# Side-chain substitutions in a nanobody designed against a polynucleotide kinase

The target is a polynucleotide kinase from Cyanophyceae, possibly a single domain of it: MNLLIVDMDGTVREPRSDNKFIQRPSDQKLILGAESAIAYFADLGWKIVGVTNQAGVEAGKKSLTSCIKEQQFTMTLLPEIEEIYFCPDFAGKRCFGVTPTASHDYSKHQLSGTFRKPNPGMLLLAMEIHNPVKVLMIGDRPEDKQAANSAKIKFQQAENWRRTYGDF

The starting binder is a nanobody (VHH): QVQLVETGGGLVQPGGSLKLSCAASGSSISSYVMGWYRQAPGKQRELVATMLNDELKYSEDSVKGRFTISRDNAKNTVYLQMNSLKPEDTAVYYCNARELGSGARRYWGQGTQVTVSS

Folding the sequences together gives this model.
């Protein structure tokens, strides 16, 4: 099985509001080309998971519950995404996996301390859980590329990925 | 596999209301993210509203507050209640079902025409 690991903010989603960050779960819309790019990989039989830094939780900008709902809202827009992993702290100690109906706390995993990108912890966790033969990481920031390099997997820049596989 | 059949389209005056229905067969809609898309002449198909469950619903900004997606799992049917209709809402409306997770498939209905004209 092939695994697509996709960054969230700036890769597939952006705020509906004029703010720099999504302010509440419903404050999101898809970036042009993201839906069709995701569909392209789903049609090829790739498993698709998200990874996202969410230190806004530690910073008091959103609650943990709101962050979980935010990821579930994304899955309503992109149901092909099987699970979204997020790290809610700056030190990379905590990680949650979110499905459409539930969440799981991975914070006691031995990867604790490495979950926040540019460290590869969330990517390595996803690969451990899904056991893929081929992996591609999509992201829009240097931290995404650095996490992929540290995990020794291929990386593609989000804008290029949307342009290549998206339908405009 | 799921089959989708839309009904309820028609001609309506500006400010009027319509309720679209999408009857599903072959599978339970409870296993899908259900949605409505529309395509106006000369435009690309666009998402109008989608829902995973009663707590996780999305509506496009242009229809927010006017259109409401809902479902009735016992009737295996999804609805789009359209209020305060505008000429800009004129389009073919398509029901859509999307599987969750890996290998997800998308299923489309045939579409139903909605025309808003004075």
């Amino acid at each position: 099985m092939n695994l697509l690991i996709v960054d969230m903010d700036g890769t597939v989603r952006e705020p509906r509001s004029d703010n720099k960050f999504i302010q509440r779960p419903s404050d999101q819309k898809l970036i042009l080309g993201a839906e069709s790019a995701i569909a392209y990989f789903a049609d090829l039989g790739w498993k698709i998971v998200g990874v996202t830094n969410q230190a806004g939780v530690e910073a008091g900008k959103k609650s943990l519950t709101s962050c979980i709902k935010e990821q579930q809202f994304t899955m309503t827009l992109l149901p092909e995404i099987e699970e979204i992993y997020f790290c809610p702290d700056f030190a990379g100690k905590r990680c949650f996996g979110v499905t459409p109906t539930a969440s799981h706390d991975y914070s006691k995993h031995q990867l604790s301390g490495t979950f926040r990108k540019p460290n590869p912890g969330m990517l390595l966790l996803a690969m451990e859980i899904h056991n893929p033969v081929k992996v591609l990481m999509i992201g829009d920031r240097p931290e995404d590329k650095q996490a992929a390099n540290s995990a020794k997997i291929k990386f593609q820049q989000a804008e290029n990925w949307r342009r290549t596989y998206g339908d405009f | 596999q799921v089959q989708l059949v839309e009904t309820g389209g028609g001609l309506v005056q500006p400010g009027g209301s319509l309720k679209l229905s999408c009857a599903a067969s072959g599978s339970s809609i409870s296993s899908y993210v259900m949605g409505w898309y529309r395509q106006a002449p000369g435009k690309q198909r666009e998402l109008v509203a989608t829902m995973l469950n009663d707590e996780l619903k999305y509506s496009e900004d242009s229809v927010k507050g006017r259109f409401t997606i809902s479902r009735d799992n016992a009737k295996n049917t999804v609805y789009l209640q359209m209020n305060s209709l505008k000429p800009e809402d004129t389009a073919v409306y398509y029901c859509n079902a999307r599987e969750l997770g890996s290998g997800a498939r998308r299923y489309w209905g045939q579409g139903t025409q909605v025309t808003v004209s004075s």

Residues are numbered sequentially along each chain, not by an antibody numbering scheme. Every structure and outcome here is a computed prediction, not a laboratory measurement.

The site includes the target's helical stretch from K69 to L77, the loop residues P79 and E80 just beyond it, and nearby R16, E35, K47 and P100. The binder's CDR2 lies along the helix and reaches R16. Its CDR3 covers P79 and extends toward K47, with R98 and R106 meeting acidic side chains on the target.

Each variant is made from the incumbent, the best design so far, and compared with it. Every substitution is in the binder, and the first incumbent is the starting design.

## Variant 1

Q: Is L100->Y, in CDR3, expected to be affinity-enhancing or affinity-reducing?

A: Expected to be strongly reducing. The binder's L100 rests against the target's P79, a small nonpolar surface well suited to leucine. With tyrosine, the complex cannot be modelled reliably. The larger, stiffer ring may fit poorly here, but there are no dependable contacts to check that against. The starting design stays.

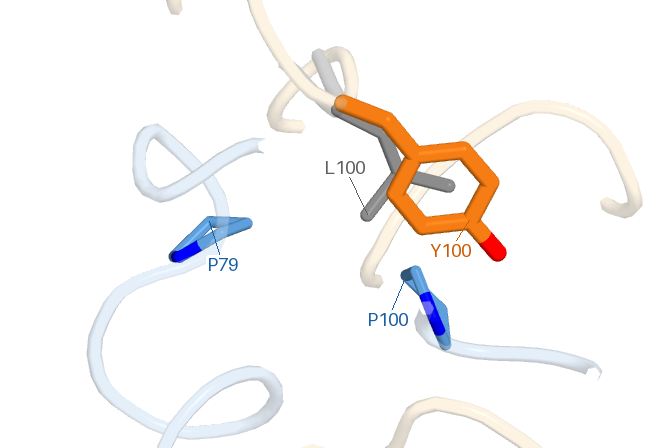
L100->Y near the target's P79 and P100, with the old side chain gray, the new one orange and target residues blue. Dashes in these pictures mark polar contacts in a single prediction; the text goes by what most predictions agree on, which may be fewer bonds.

## Variant 2

Q: Could you tell me whether the CDR3 variant E99->G is predicted to lose or gain affinity relative to the incumbent?

A: Neither gain nor loss is predicted. The binder's E99 only grazes the target's P79, and glycine does the same. The glutamate has no salt bridge with the target to give up, which may be why it is dispensable. The substitution is not kept.

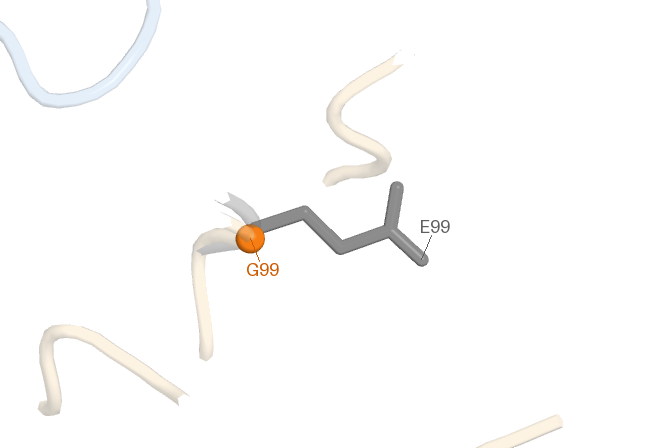
E99->G, with no target residue close enough to be drawn.

## Variant 3

Q: S102->R in CDR3: good idea or bad idea for predicted binding?

A: Bad idea; predicted binding drops sharply. The binder's S102 sits against K47, on a strand of the target, and the arginine variant has no trustworthy placement. A long, positively charged side chain beside a lysine could suffer repulsion, crowding or both. Serine stays.

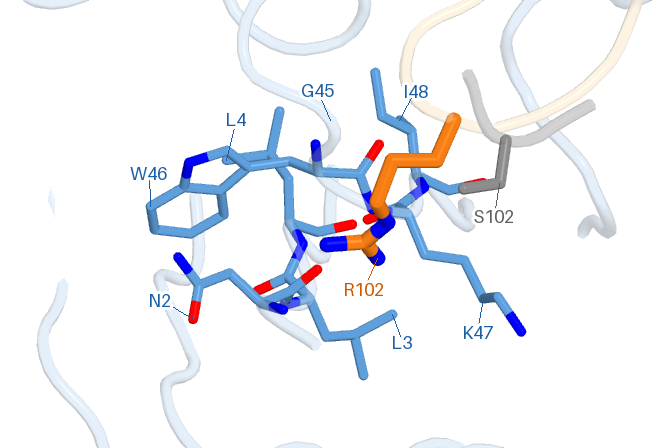
S102->R laid onto the earlier design's pose, near target residues including G45, W46 and K47.

## Variant 4

Q: Should L56->F, in CDR2, be expected to enhance affinity or reduce it?

A: It is expected to enhance it greatly. The binder's L56 touches Q72 and F73 on the target helix. Phenylalanine keeps those contacts and also reaches K69 and T76, a turn away on either side. Next door, the binder's E55 now nestles against K69 in addition to pairing with its charge.

A broad, flat ring can meet both an aromatic neighbor and the carbon-rich parts of polar side chains, so it probably covers this helix face more fully than leucine. The F56 design becomes the incumbent.

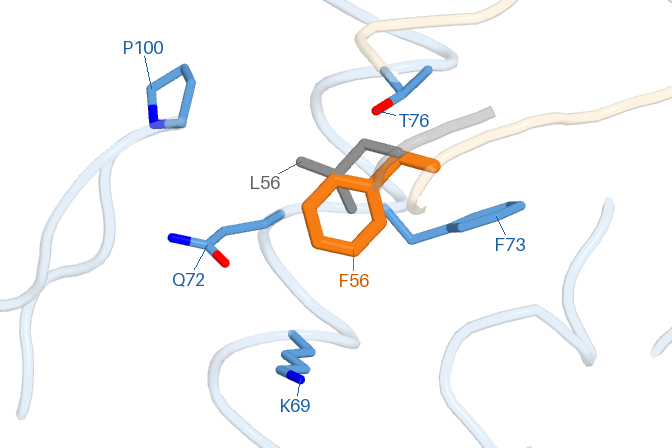
L56->F beside the target's K69, Q72, F73 and T76.

## Variant 5

Q: With F56 in place, does L100->Y lose or gain affinity in the prediction?

A: It is predicted to lose affinity. In this incumbent, the binder's L100 touches both P79 and P100 of the target. Tyrosine keeps the contact with P100 but leaves P79. The penalty is milder than in variant 1 but runs the same way, suggesting that the compact leucine fits by these prolines better than the ring does. L100 is retained.

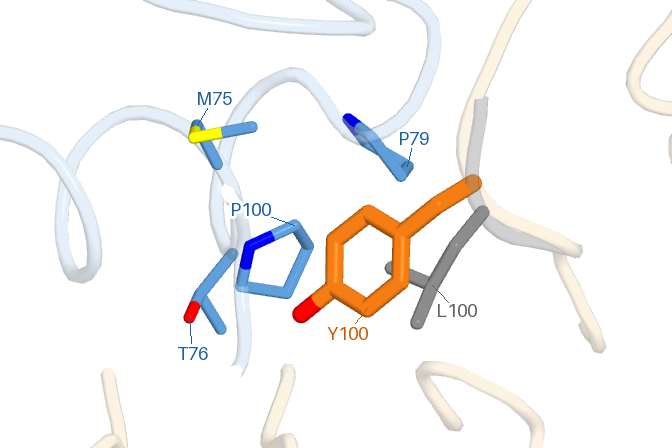
L100->Y among the target's M75, T76, P79 and P100.

## Variant 6

Q: How about G101->S in CDR3: good or bad for modelled binding?

A: Bad; modelled binding falls a long way. The backbone of the binder's G101 forms a hydrogen bond with the backbone of the target's P79. With serine, no credible arrangement of the complex emerges. Glycine allows close approach and backbone angles that other residues find costly, and this bond may rely on either property. G101 stays.

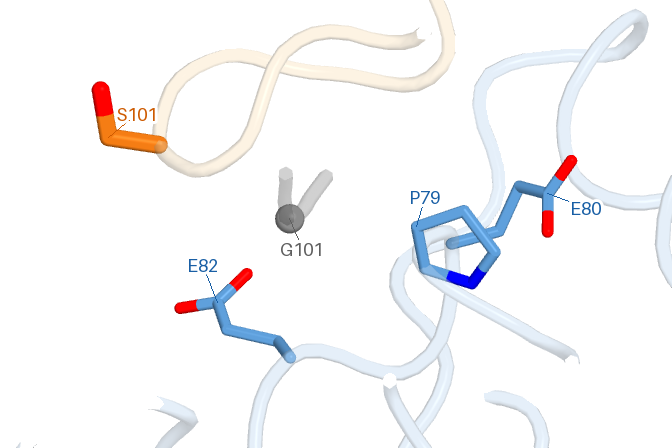
G101->S laid onto the earlier design's pose, beside the target's P79, E80 and E82.

## Variant 7

Q: Is the expected effect of E55->S, in CDR2, affinity-enhancing or affinity-reducing?

A: Reducing, and by a wide margin. The binder's E55 lies against the target's K69 and forms a salt bridge with it. Serine has neither the charge nor the reach to do the same, and the variant's position on the target becomes uncertain. That charge pair plausibly helps hold CDR2 on the helix. E55 is retained.

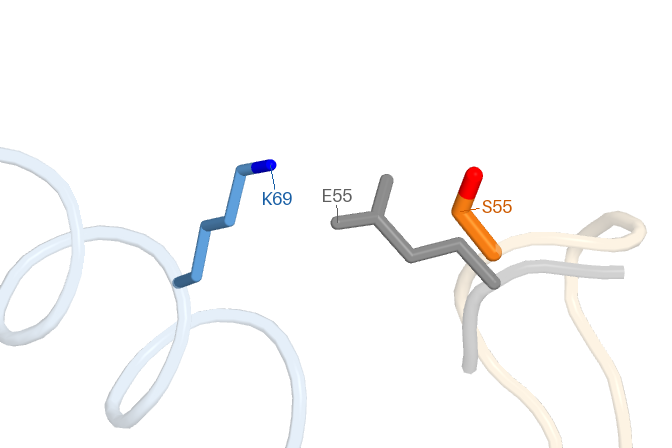
E55->S next to the target's K69.

## Variant 8

Q: Would you say whether E99->G, now made in the F56 design, is predicted to lose or gain affinity?

A: It is predicted to gain affinity. Both glutamate and glycine merely brush the target's P79, so the contacts do not explain the gain. A change in CDR3's flexibility or charge is possible, but the same substitution is neutral in variant 2, so the benefit may depend on the background. The design with L56->F + E99->G becomes the incumbent.

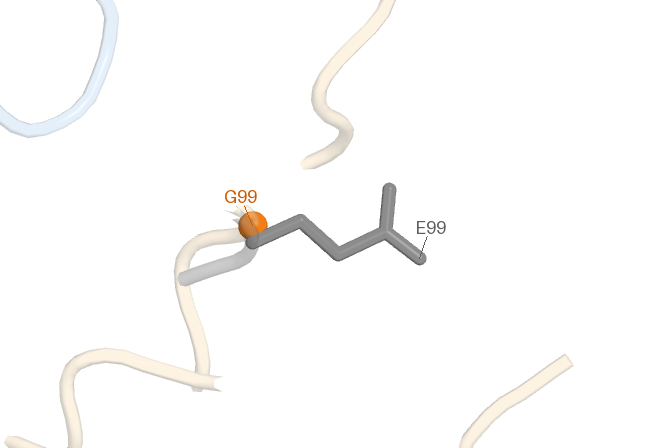
E99->G, with no target residue near enough to appear.

## Variant 9

Q: Y58->W in CDR2: a good move or a bad one for predicted binding?

A: A bad one; predicted binding drops. The binder's Y58 lies against the target's R16, F73 and L77. Tryptophan keeps F73 and L77 and adds a hydrogen bond to the backbone of Q28, but loses R16. Aromatic rings pair well with arginine's flat, charged end, and the new bond apparently does not make up for that loss. Y58 stays.

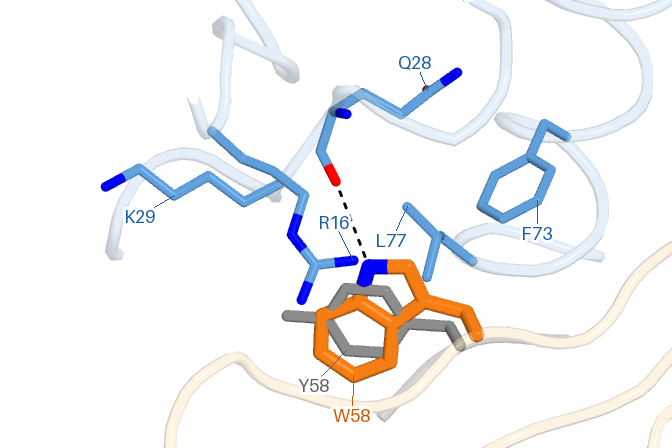
Y58->W among the target's R16, Q28, F73 and L77.

## Variant 10

Q: Is S59->Y, also in CDR2, expected to be affinity-enhancing or affinity-reducing?

A: Expected to be neither. The binder's S59 hydrogen-bonds to the target's R16 through its backbone, and tyrosine preserves that bond. The binder's L52 picks up a contact with the target's P100, without evident benefit. Since position 59 binds through its main chain, its side chain probably matters little. The incumbent is unchanged.

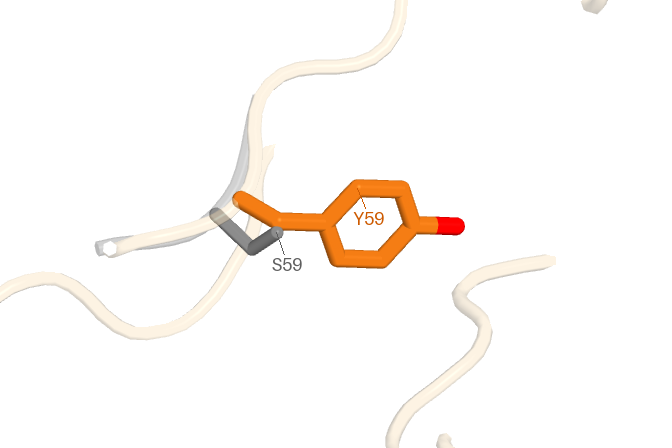
S59->Y, with no target residue within drawing range.

## Variant 11

Q: Please tell me, does the model have G101->D losing or gaining affinity relative to the incumbent?

A: It has it losing a great deal. Aspartate forfeits glycine's backbone hydrogen bond with the target's P79 and makes no lasting contact of its own. In CDR1, the binder's V33 also loses touch with the target's T76.

The target's acidic E80 and E82 are nearby and could repel aspartate. Yet neutral serine also fares very poorly in variant 6, so the simpler inference is that this spot has little tolerance for a side chain. G101 is retained.

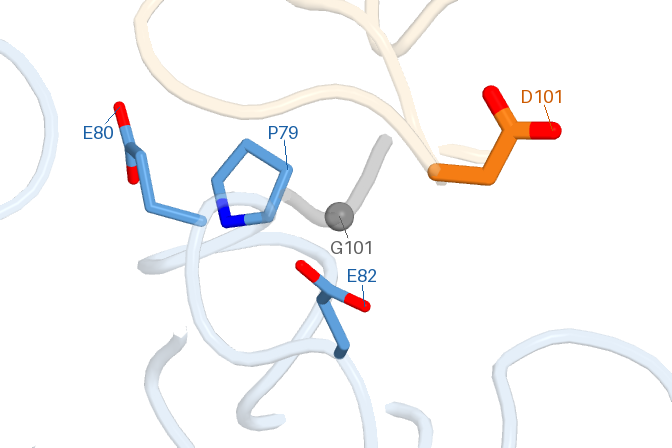
G101->D beside the target's P79, E80 and E82.

## Variant 12

Q: And V33->P in CDR1, good idea or bad idea for computed binding?

A: Bad idea; computed binding falls steeply. The binder's V33 makes nonpolar contact with the target's T76 and P79, where the helix gives way to a loop. The proline variant yields no dependable model of the complex. Proline is also nonpolar, but it restricts the backbone and removes an amide hydrogen, so it may distort this part of the nanobody. Valine stays.

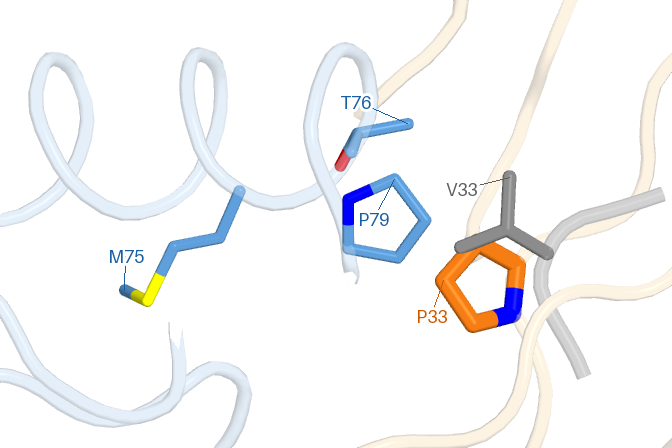
V33->P near the target's M75, T76 and P79.

## Variant 13

Q: Would you expect S102->Y to be affinity-enhancing or affinity-reducing?

A: It is expected to be enhancing. In the incumbent, the binder's S102 touches the target's K47 and hydrogen-bonds to E82 through its backbone. Tyrosine keeps both interactions and extends to the target's M1 and W46. Meanwhile, the binder's R106 trades its salt bridge with the target's E35 for one with D43.

An uncharged ring suits the methionine, the tryptophan and the lysine's hydrocarbon stem. It also shows that bulk alone is unlikely to explain arginine's result in variant 3. The design with L56->F + E99->G + S102->Y becomes the incumbent.

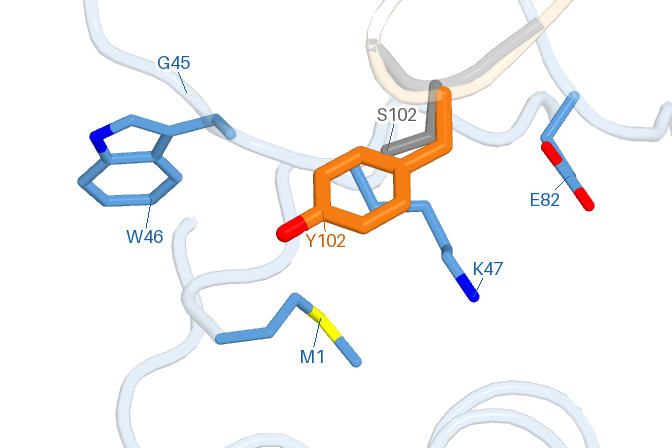
S102->Y among the target's M1, W46, K47 and E82.

## Variant 14

Q: Can you tell me whether F56->S is predicted to lose or gain affinity against the incumbent?

A: A large loss is predicted. The binder's F56 spans the target's K69, Q72, F73 and T76, and with serine there is no convincing model of the bound state. So small and polar a side chain would presumably leave most of that helix face uncovered. F56 stays.

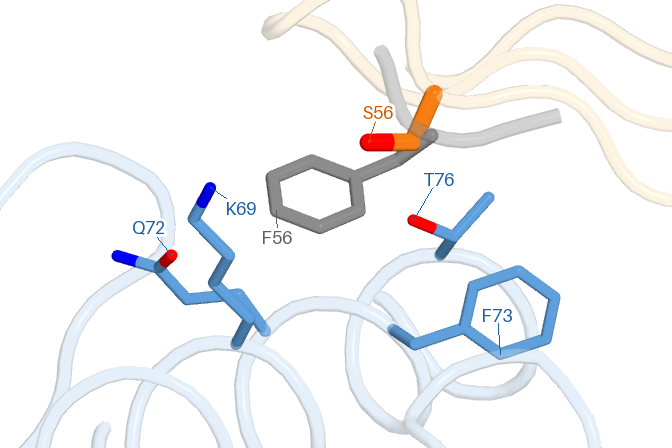
F56->S laid onto the earlier design's pose, facing the target's K69, Q72, F73 and T76.

## Variant 15

Q: F56->L, which restores the starting residue: good or bad for predicted binding?

A: Bad; predicted binding drops heavily. Where phenylalanine lies snugly along the helix, leucine only skims the target's Q72, F73 and T76 and misses K69. The binder's E55 also loses its salt bridge with K69. This mirrors variant 4 and suggests that nonpolar character is not enough without the ring's size and shape. F56 is retained.

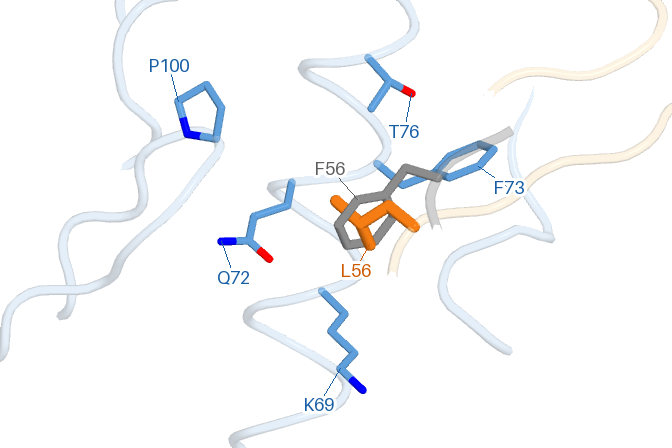
F56->L beside the target's K69, Q72, F73 and T76.

## Variant 16

Q: Is F56->M expected to enhance or reduce affinity?

A: It is expected to reduce it, though less than serine or leucine does. Methionine keeps phenylalanine's contacts with the target's K69, Q72 and F73, but not T76. Elsewhere, the binder's E55 loses its salt bridge with K69, its L100 leaves the target's P100, and its Y102 loses the backbone bond to E82. The binder's Y37 and R106 gain contacts with the target's E35, apparently without making up the difference.

A long, flexible chain seems to stand in for the ring only partly. The incumbent holds.

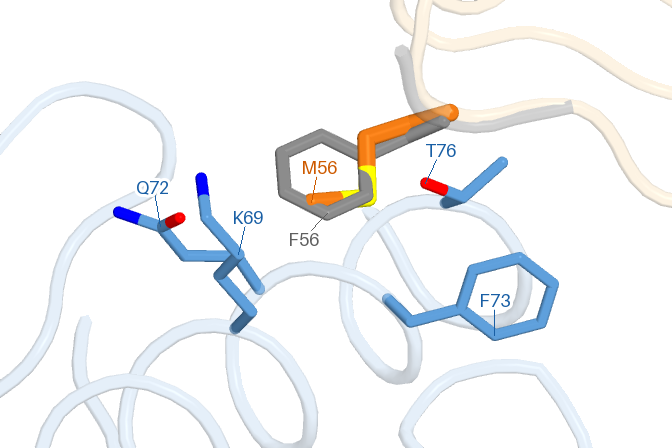
F56->M facing the target's K69, Q72, F73 and T76.

## Variant 17

Q: Could you say whether Y102->L loses or gains predicted affinity relative to the incumbent?

A: It loses a lot of predicted affinity. Leucine keeps the contact with the target's K47 and the backbone bond to E82, but gives up tyrosine's contacts with M1 and W46. The binder's L52 comes away from the target's T76, its R106 switches from D43 back to E35, and its Y37 gains contact with E35.

Leucine seems to add bulk without reaching the surface that tyrosine covers. Y102 stays.

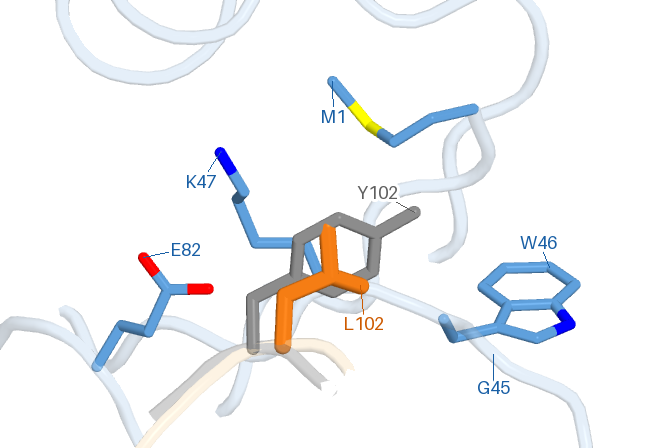
Y102->L among the target's M1, W46, K47 and E82.

## The resulting design

The best design overall is variant 13, carrying L56->F + E99->G + S102->Y. It is predicted to bind far better than the starting design, and its interface is modelled with confidence.

Its sequence is: QVQLVETGGGLVQPGGSLKLSCAASGSSISSYVMGWYRQAPGKQRELVATMLNDEFKYSEDSVKGRFTISRDNAKNTVYLQMNSLKPEDTAVYYCNARGLGYGARRYWGQGTQVTVSS

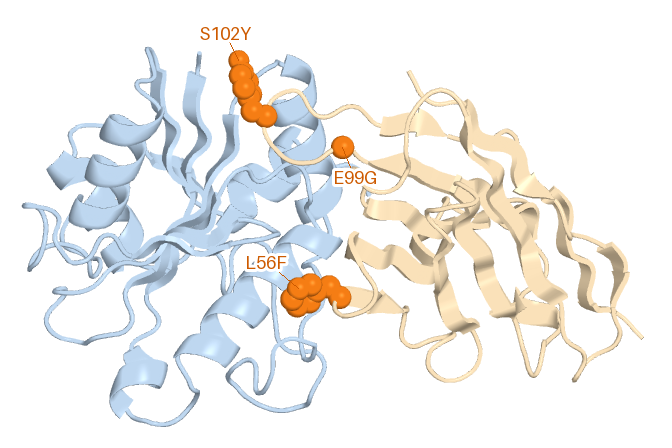
The whole final complex, with the target pale blue, the binder pale orange and the side chains that differ from the start as orange spheres.

## What this target wants from a binder

The predictions favor aromatic side chains at two binder positions. Phenylalanine at 56 covers the target helix from K69 to T76, and tyrosine at 102 covers the target's M1, W46 and K47. Around them, they favor the binder's acidic E55 against K69 and its Y58 against R16, F73 and L77.

Near the target's P79, they favor compact binder residues: valine at 33, leucine at 100, and glycine at 101 for the backbone hydrogen bond. Glycine at 99 helps in one background for unclear reasons, and position 59 accepts serine or tyrosine. The binder's R98 and R106 pair with the target's acidic E35, D43 and E80, and its D61 with R16, although no variant tests them.

The predictions argue against serine, leucine or methionine at binder position 56, arginine or leucine at 102, serine at 55, proline at 33, and either side chain tried at 101. They also disfavor tryptophan at 58 and tyrosine at 100. Here, a larger ring is favored where it adds contacts while keeping those already made.